Side-chain substitutions in an antibody Fv directed at an ESAT-6-like protein

The helical site on this ESAT-6-like protein from Clostridiaceae is crowded with charges of both signs. Aspartates, glutamates and lysines surround a few isoleucines, so a binder must find nonpolar surface to cover while accommodating charged groups that would otherwise sit in water. The binder is an antibody Fv. All structures and outcomes described here come from computation, not from experiment.

Target sequence: MANKLKIDFDQLNDTIKDYEKSIDEFETLVNTLTASVDALKNSGWKSAASDAFFKTFDETWKKNIEMHIKILIHLKECLNYAKTEYETLYNSIPSIGNSL

Starting Fv: VH: QVQLTESGPGLVAPSQSLSITCTVSGFSMILFDLHWVRQPPGKGLEWLVVITNDGDTYYNSALKSRLSISKDNSKSQVFLKMNSLQTDDTAMYYCARLKYLGYWGQGTTLTVSS VL: DIELTQSPATLSVTPGDSVSLSCRASQSVSEFLHWYQQKSHESPRLLIKYADELQSGIPSRFSGSGSGTDFTLSINSVETEDFGMYFCQQSDSEVFTFGGGTKLEIK

Folding the sequences together gives this model.
């Protein structure tokens, strides 16, 4: 019988929730480090080394983390899309509704 | 620090259009969705519209024909337009980031009267 | 759009009482139901996220419960600063909605 759905909607919703919470935690990390680096900028450290450090933080590290956060958001949106598609399928097949 | 600040015209005549701006700081609009919510005096909250990080838009179905939303990521600004204003559109208008941590602006008051 | 129905519309209580506020959804929103407090002339403040998770900085006398369509916000031993409006909000759909609100007022 190849038409049975094998999805746990409770687990899918838990995973979506965990993705949403993890995205918040990554943003908090970025904000924490940005505040610390800004304080360092304001401390008066000026050299070629300090310029390179601030450039790397702003132009490389922060942009890379923002891209990873965007990837996490996209994966969470894929989970939401799958959830919606499975709900539609469950509503169209009466025998599947008993397994929820 | 996350901040959202609304600015708008304050007073508008009936049948005119509303244009209000939300300016954000402390987060990137290429990552997070932005919402508009309004509250008429003495009444509850009414969700209006979202613009997603990727630029997709979803609207309160009752108001969809009169609303539009857009953003400028380089200026960190989100724009709400509402056409055909009536006196019952008088409300506080909030810009908010709702989905992940629940950040709200202070709101801007719109009064629609002649 | 998903309707959220809050009850009662108004609760009149004495400080020290414990109360429960109800939110019912027109269809399942699973755990994607959040609670906000709004005091006069302020923006709403997030209290409870994902039905039962206390937001950082919110007093432990607040708690949430429920899943699917029926949700409850509980306040154990109401304090004077707790009076104001309470709204539920769902994020299960791309189109969000708020409940009509419950006013918590001093008896």

Binder residues carry the prefix H: or L: for the heavy or light chain, and target residues have no prefix. Numbering is sequential along each chain.

The starting design is the first lead. Its CDR-H3 places H:R97, H:Y100 and H:L101 along the acidic row of E20, D24 and E27. CDR-H1 reaches from I23 to K70, while the light chain covers N13, I16, K17 and K21 and pairs with K83.

Round 1 examines H:R97V with L:Y50R. Predicted binding is greatly diminished. In the current lead, H:R97 forms salt bridges with D24 and E27, and L:Y50 of CDR-L2 lies against K17 and K21 while hydrogen bonding to E20. The variant cannot be placed reliably on the target. Removing a cation from the acids and adding one beside two lysines could both be costly.

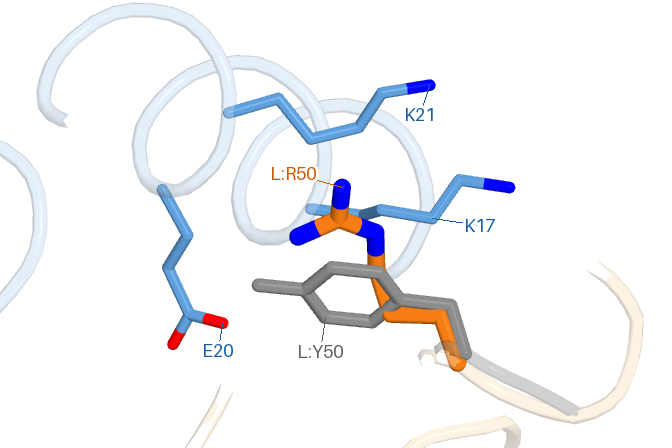
L:Y50R is laid onto the earlier pose near K17, E20 and K21, with the old side chain gray, the new one orange and target residues blue. Only one of the repeated predictions is pictured each time, with dashes for its possible hydrogen bonds; the discussion ignores those that don't recur across predictions.

With H:K99F and H:L101S applied to CDR-H3 in round 2, binding is expected to be reduced. H:F99 replaces a positive charge near K76 with packing against E20 and I23, and H:S101 exchanges packing for a hydrogen bond at D24. The light chain also loses its contacts with K21, including a salt bridge from L:E53. These losses may outweigh whatever the new ring adds.

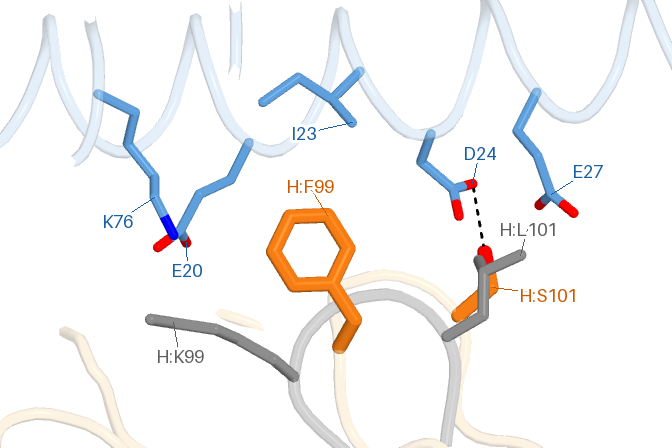
H:K99F and H:L101S are shown with E20, I23, D24, E27 and K76.

In round 3, the binder with H:I30S and L:E94Y should, by prediction, bind more avidly than the current lead. Neither residue at H:30 in CDR-H1 has a lasting target contact. In CDR-L3, L:Y94 hydrogen bonds to E77, where glutamate had no partner. Elsewhere, H:Y100, H:L101 and L:E31 gain packing against K76, E27 and K17 respectively, while CDR-H1 loses some. A neutral donor plausibly suits E77 better than another acid does, although the two substitutions are not tested separately. Both are carried forward.

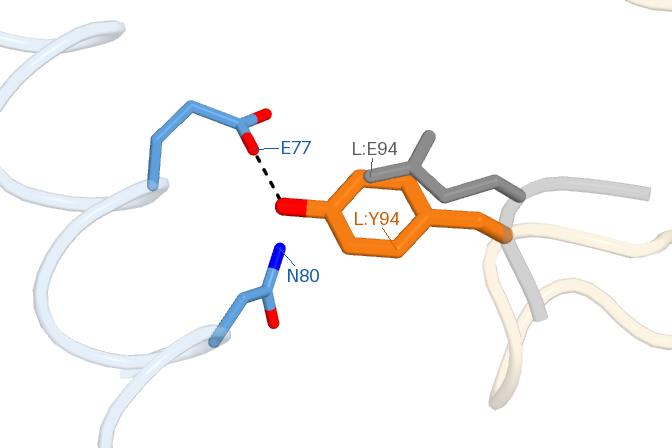
L:E94Y is shown with E77 and N80.

Round 4 presents the binder carrying H:F32L and L:F32E, which falls far short of the current lead in predicted binding. H:L32 loses the contact that the CDR-H1 ring made with E27. In CDR-L1, L:E32 gives up packing on N13, I16 and K17 and puts a negative charge near E20. The Fv shifts, forming new heavy-chain contacts with E27, N31 and E66 but drawing H:Y100 away from E20 and K76. One or both rings may help set the binding orientation.

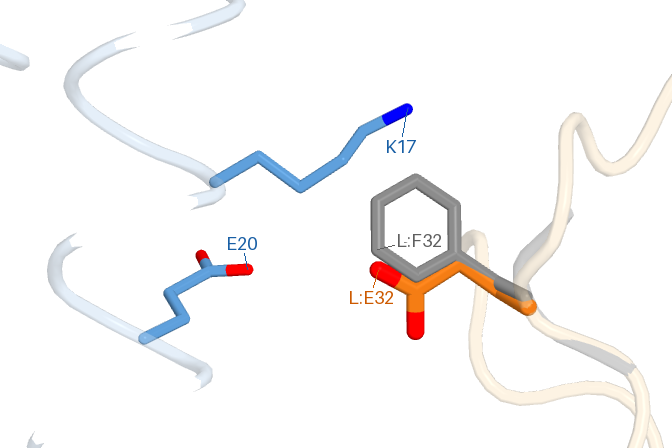
L:F32E is shown with K17 and E20, with the old binder laid onto the new pose.

In round 5, predicted affinity for the H:Y100H and L:K49V variant stays about the same. H:Y100 touches E20, I23, D24, I73 and K76 and hydrogen bonds to K76. Histidine keeps the first three contacts and hydrogen bonds to D24 instead. That bond may offset the salt bridge to D24 lost with the framework residue L:K49. Neither substitution is kept.

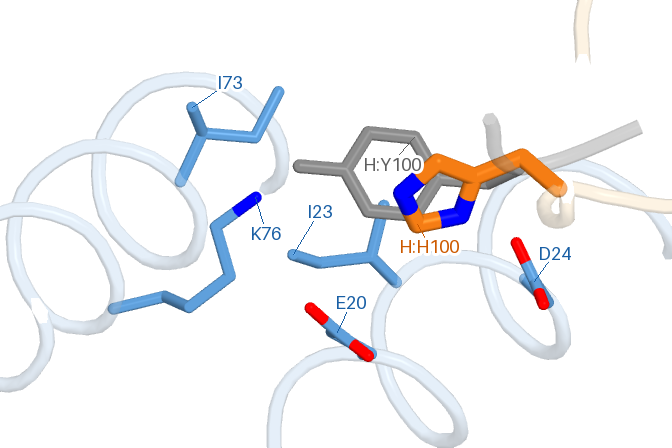
H:Y100H is shown with E20, I23, D24, I73 and K76.

Round 6 examines H:S30T with H:L101K. Computed binding is essentially unaffected. H:T30 only grazes K70. Where leucine rested on D24 and E27, H:K101 packs against D24, forms a salt bridge with it, and hydrogen bonds to its backbone and to T28. The cost of desolvating lysine, along with packing lost at K76 and K17, may cancel these gains. The current lead is retained.

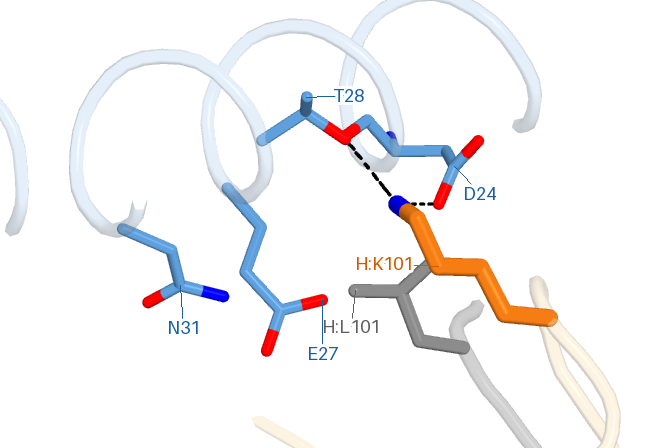
H:L101K is shown with D24, E27, T28 and N31.

With H:N53T and H:Y100K applied in round 7, binding is expected to be sharply reduced. H:N53 in CDR-H2 only brushes I73 in the current lead, whereas H:Y100 spans the middle of the site. No dependable arrangement emerges for the variant. Replacing a broad ring with a flexible cation beside K76 is a plausible cause, but a contribution from H:N53T cannot be excluded.

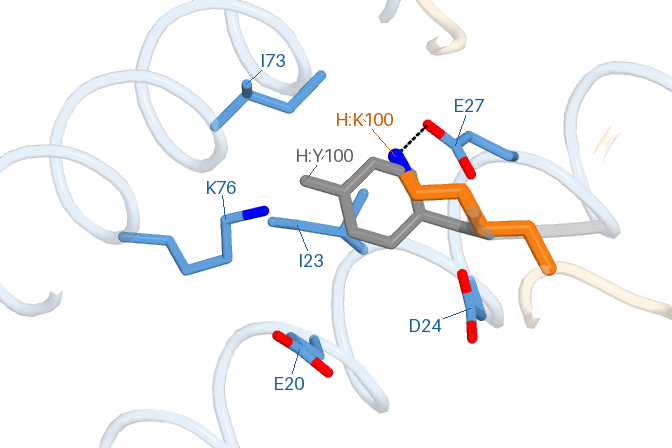
H:Y100K is shown with E20, I23, D24, E27, I73 and K76.

In round 8, the binder with H:L101N and L:Y94E is predicted to bind less avidly than the current lead. H:N101 hydrogen bonds to D24 but lacks the leucine's packing on D24 and E27. Restoring glutamate at L:94 removes the bond to E77, and H:Y100 loses hold of I23 and K76. The result is consistent with a useful role for L:Y94, though either substitution could account for it.

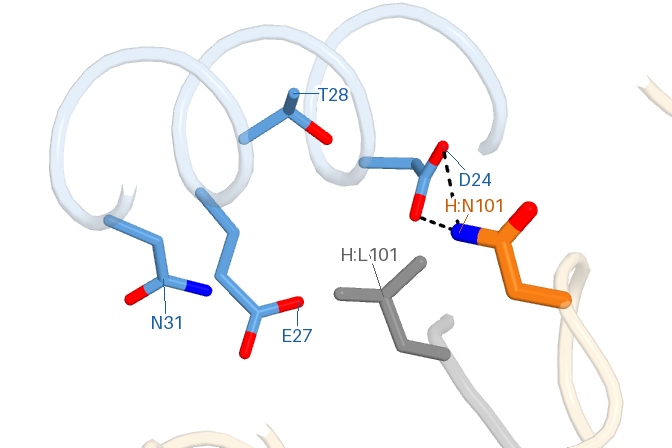
H:L101N is shown with D24, E27, T28 and N31.

Round 9 presents the binder carrying L:S30D and L:F32Y in CDR-L1, which underperforms the current lead in modelled binding. L:D30 trades contact with N13 for a salt bridge to K83, but also approaches the like charge of E87. L:Y32 retains I16 and loses N13 and K17. On a surface of such mixed charge, a new ion pair can bring a repulsion with it, and here it apparently does not repay the lost packing.

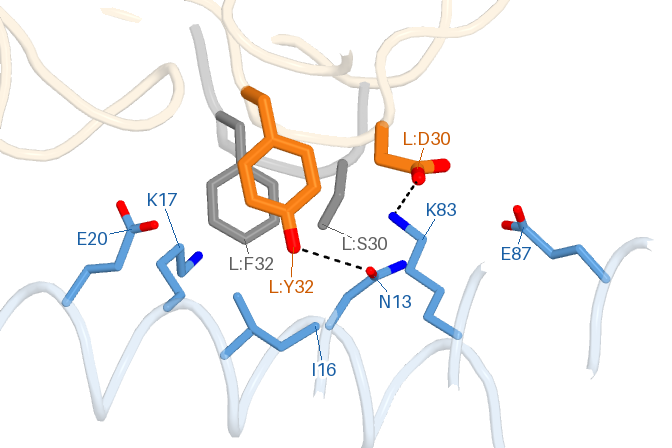
L:F32Y and L:S30D are shown with N13, I16, K17, E20, K83 and E87.

In round 10, predicted affinity for the H:L31Y and H:L101Y variant goes down. H:Y31 extends the CDR-H1 contact from K70 alone to I69, K70 and I73. H:Y101, although larger than leucine, keeps D24 and loses E27, and packing at K76 and K17 lapses elsewhere. The bulkier rings may keep neighboring loops from seating as closely.

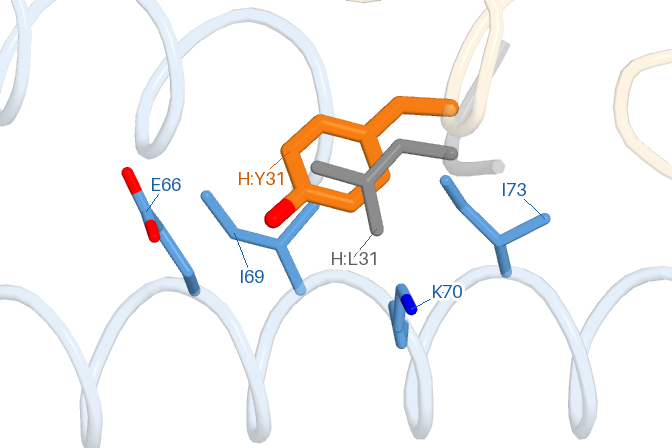
H:L31Y is shown with E66, I69, K70 and I73.

Round 11 examines H:Y100F with L:K49A. Predicted binding is diminished. Without the hydroxyl, H:F100 cannot hydrogen bond to K76, and it touches only K21 and D24. L:A49 loses the salt bridge to D24. Round 5 tolerates that same loss with histidine at H:100, which suggests that a ring able to hydrogen bond matters here, although the replacements at L:49 also differ.

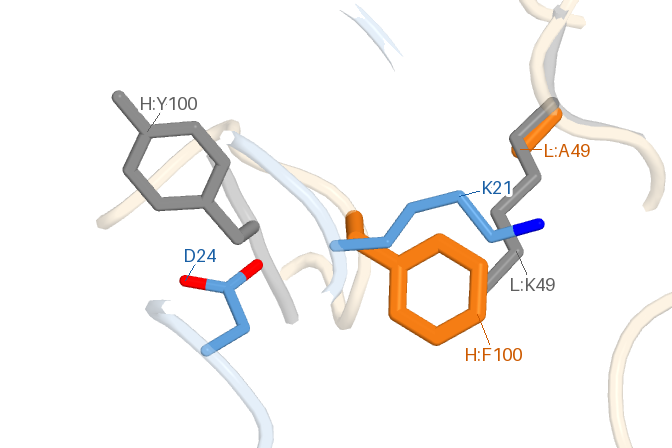
H:Y100F and L:K49A are shown with K21 and D24, with the old binder laid onto the new pose.

With H:L101P and L:D92E applied in round 12, binding is expected to be reduced. L:E92 in CDR-L3 behaves like the aspartate, pairing with K83 while lying near E87. H:P101 leaves E27 and scarcely reaches D24, and H:Y100 no longer packs against K76. The contacts point toward proline, which has little reach and constrains the loop backbone.

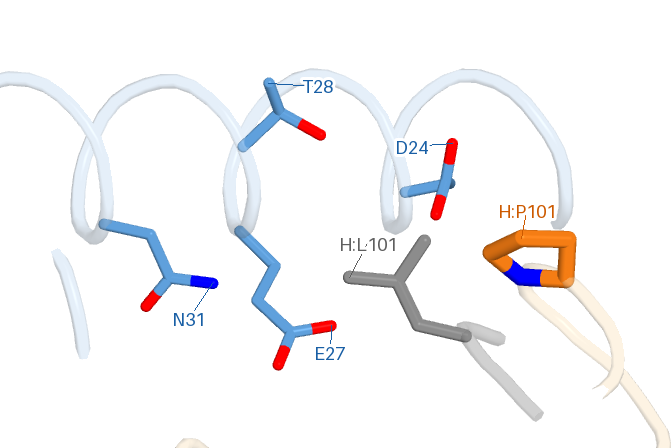
H:L101P is shown with D24, E27, T28 and N31.

In round 13, the binder with H:R97Y and L:F32I is predicted to bind far less avidly than the current lead. The substitutions remove the cation paired with E27 and the flat ring covering N13, I16 and K17. The modelled complex is too uncertain to assign new contacts. Both positions also figure in earlier large losses, but always alongside another substitution, so their shares remain unresolved.

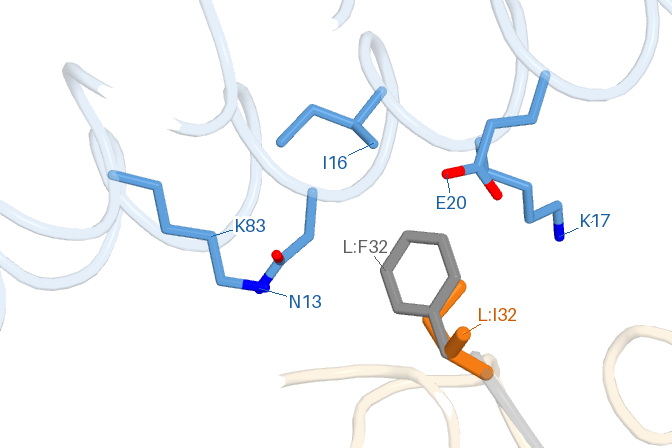
L:F32I is laid onto the earlier pose near N13, I16, K17, E20 and K83.

Round 14 presents the binder carrying H:Y100S and L:F32M, which trails the current lead by a wide margin in computed binding. H:S100 hydrogen bonds to D24 but retains none of the tyrosine's packing, and L:M32 holds I16 and K17 without N13. Histidine bonds to the same aspartate in round 5 and fares much better, so a polar group at H:100 probably needs a ring behind it.

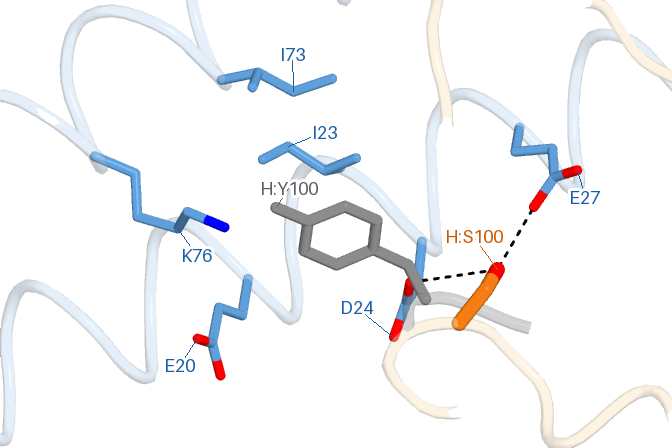
H:Y100S is shown with E20, I23, D24, E27, I73 and K76.

In round 15, predicted affinity for the H:L101S and L:E31T variant drops. Serine again replaces leucine's packing with a hydrogen bond to D24. In CDR-L1, the short, neutral L:T31 loses the salt bridge to K17 and hardly meets that lysine. H:R97 also switches from E27 to D24, and H:Y100 releases K76. Weakened contacts on both chains probably contribute.

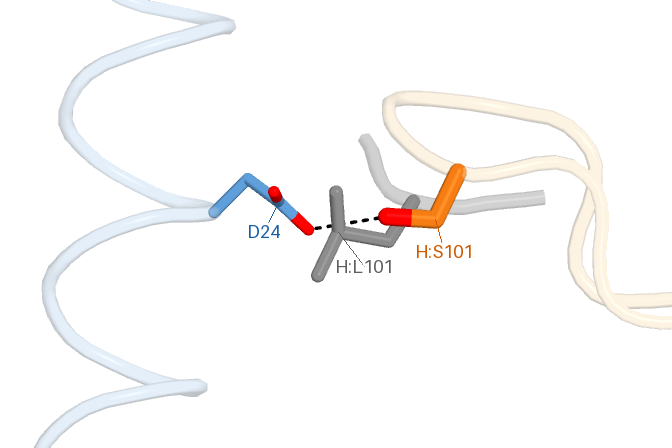
H:L101S is shown with D24, with the old binder laid onto the new pose.

Round 16 examines H:L31D with H:L101D. Modelled binding is severely diminished. In the current lead, H:L31 rests on K70 and H:L101 on D24 and E27, whereas the variant finds no credible placement. Both substitutions remove nonpolar surface, and an aspartate at H:101 would face two carboxylates, making repulsion a likely factor.

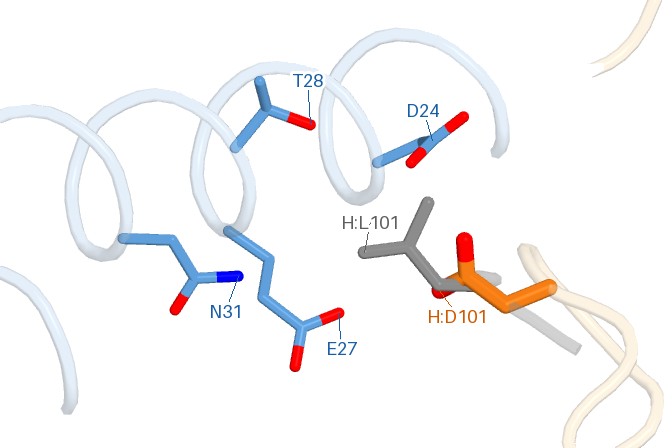
H:L101D is laid onto the earlier pose near D24, E27, T28 and N31.

With H:D54K and H:L101I applied in round 17, binding is expected to be enhanced. H:D54 in CDR-H2 has no stable partner in the current lead and lies unfavorably close to E77 in several other designs. Reversing its charge creates a salt bridge with E77. H:I101 preserves packing on D24 and E27 and extends it to T28. Either the ion pair or the differently branched side chain could supply the gain, and both are carried forward.

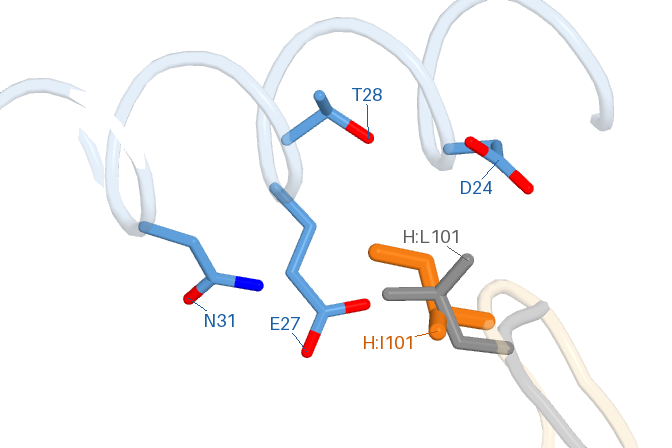
H:L101I is shown with D24, E27, T28 and N31.

In round 18, the binder with H:S30T and H:D56N is predicted to bind about as avidly as the current lead. Neither H:30 in CDR-H1 nor H:56 in CDR-H2 engages the target consistently before or after substitution, which fits the neutral result. The pair is not adopted.

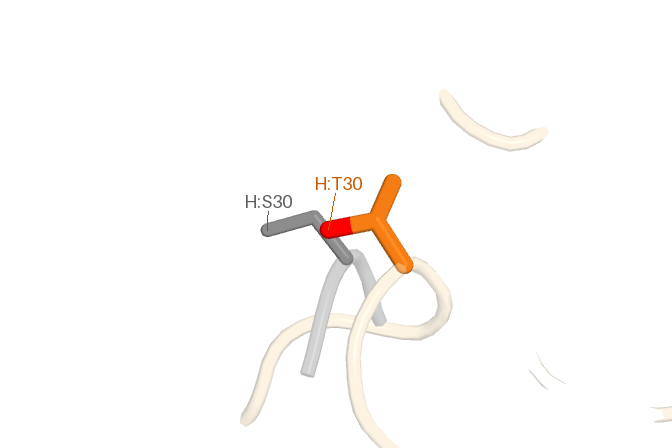
H:S30T is shown with no target residue near enough to be drawn.

The best design overall is the round 17 lead, which carries H:I30S, H:D54K, H:L101I and L:E94Y. Its predicted binding is far better than that of the starting Fv, and its interface is modelled with moderate confidence.

Final Fv: VH: QVQLTESGPGLVAPSQSLSITCTVSGFSMSLFDLHWVRQPPGKGLEWLVVITNKGDTYYNSALKSRLSISKDNSKSQVFLKMNSLQTDDTAMYYCARLKYIGYWGQGTTLTVSS VL: DIELTQSPATLSVTPGDSVSLSCRASQSVSEFLHWYQQKSHESPRLLIKYADELQSGIPSRFSGSGSGTDFTLSINSVETEDFGMYFCQQSDSYVFTFGGGTKLEIK

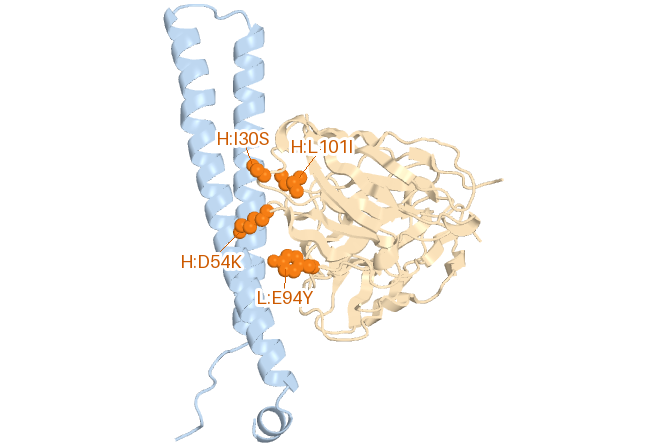
The whole final complex is shown with the target pale blue, the binder pale orange and the side chains that differ from the start as orange spheres.

The predictions favor a binder that covers the acidic row with CDR-H3, though paired substitutions make each positional preference an inference. They favor arginine at H:97 opposite E27 and a hydrogen-bonding ring at H:100, where tyrosine reaches from E20 to K76 and histidine appears tolerable. At H:101 they favor isoleucine or leucine against D24 and E27, with lysine and its long aliphatic stem also accepted. Around this center, the preferred design keeps H:L31 on K70, H:F32 on E27 and I73, L:F32 across N13, I16 and K17, and L:Y50 along K17 and K21. Acids at L:31, L:53 and L:92 meet K17, K21 and K83, while H:K54 and L:Y94 offer a cation and a neutral donor near E77.

The predictions disfavor replacing H:R97 or L:F32, removing the ring or its polar group at H:100, and placing a small polar residue, an acid, proline or tyrosine at H:101. Across this charged surface, a new hydrogen bond or salt bridge tends to accompany better predicted binding when the central packing is preserved, and seldom compensates for its loss.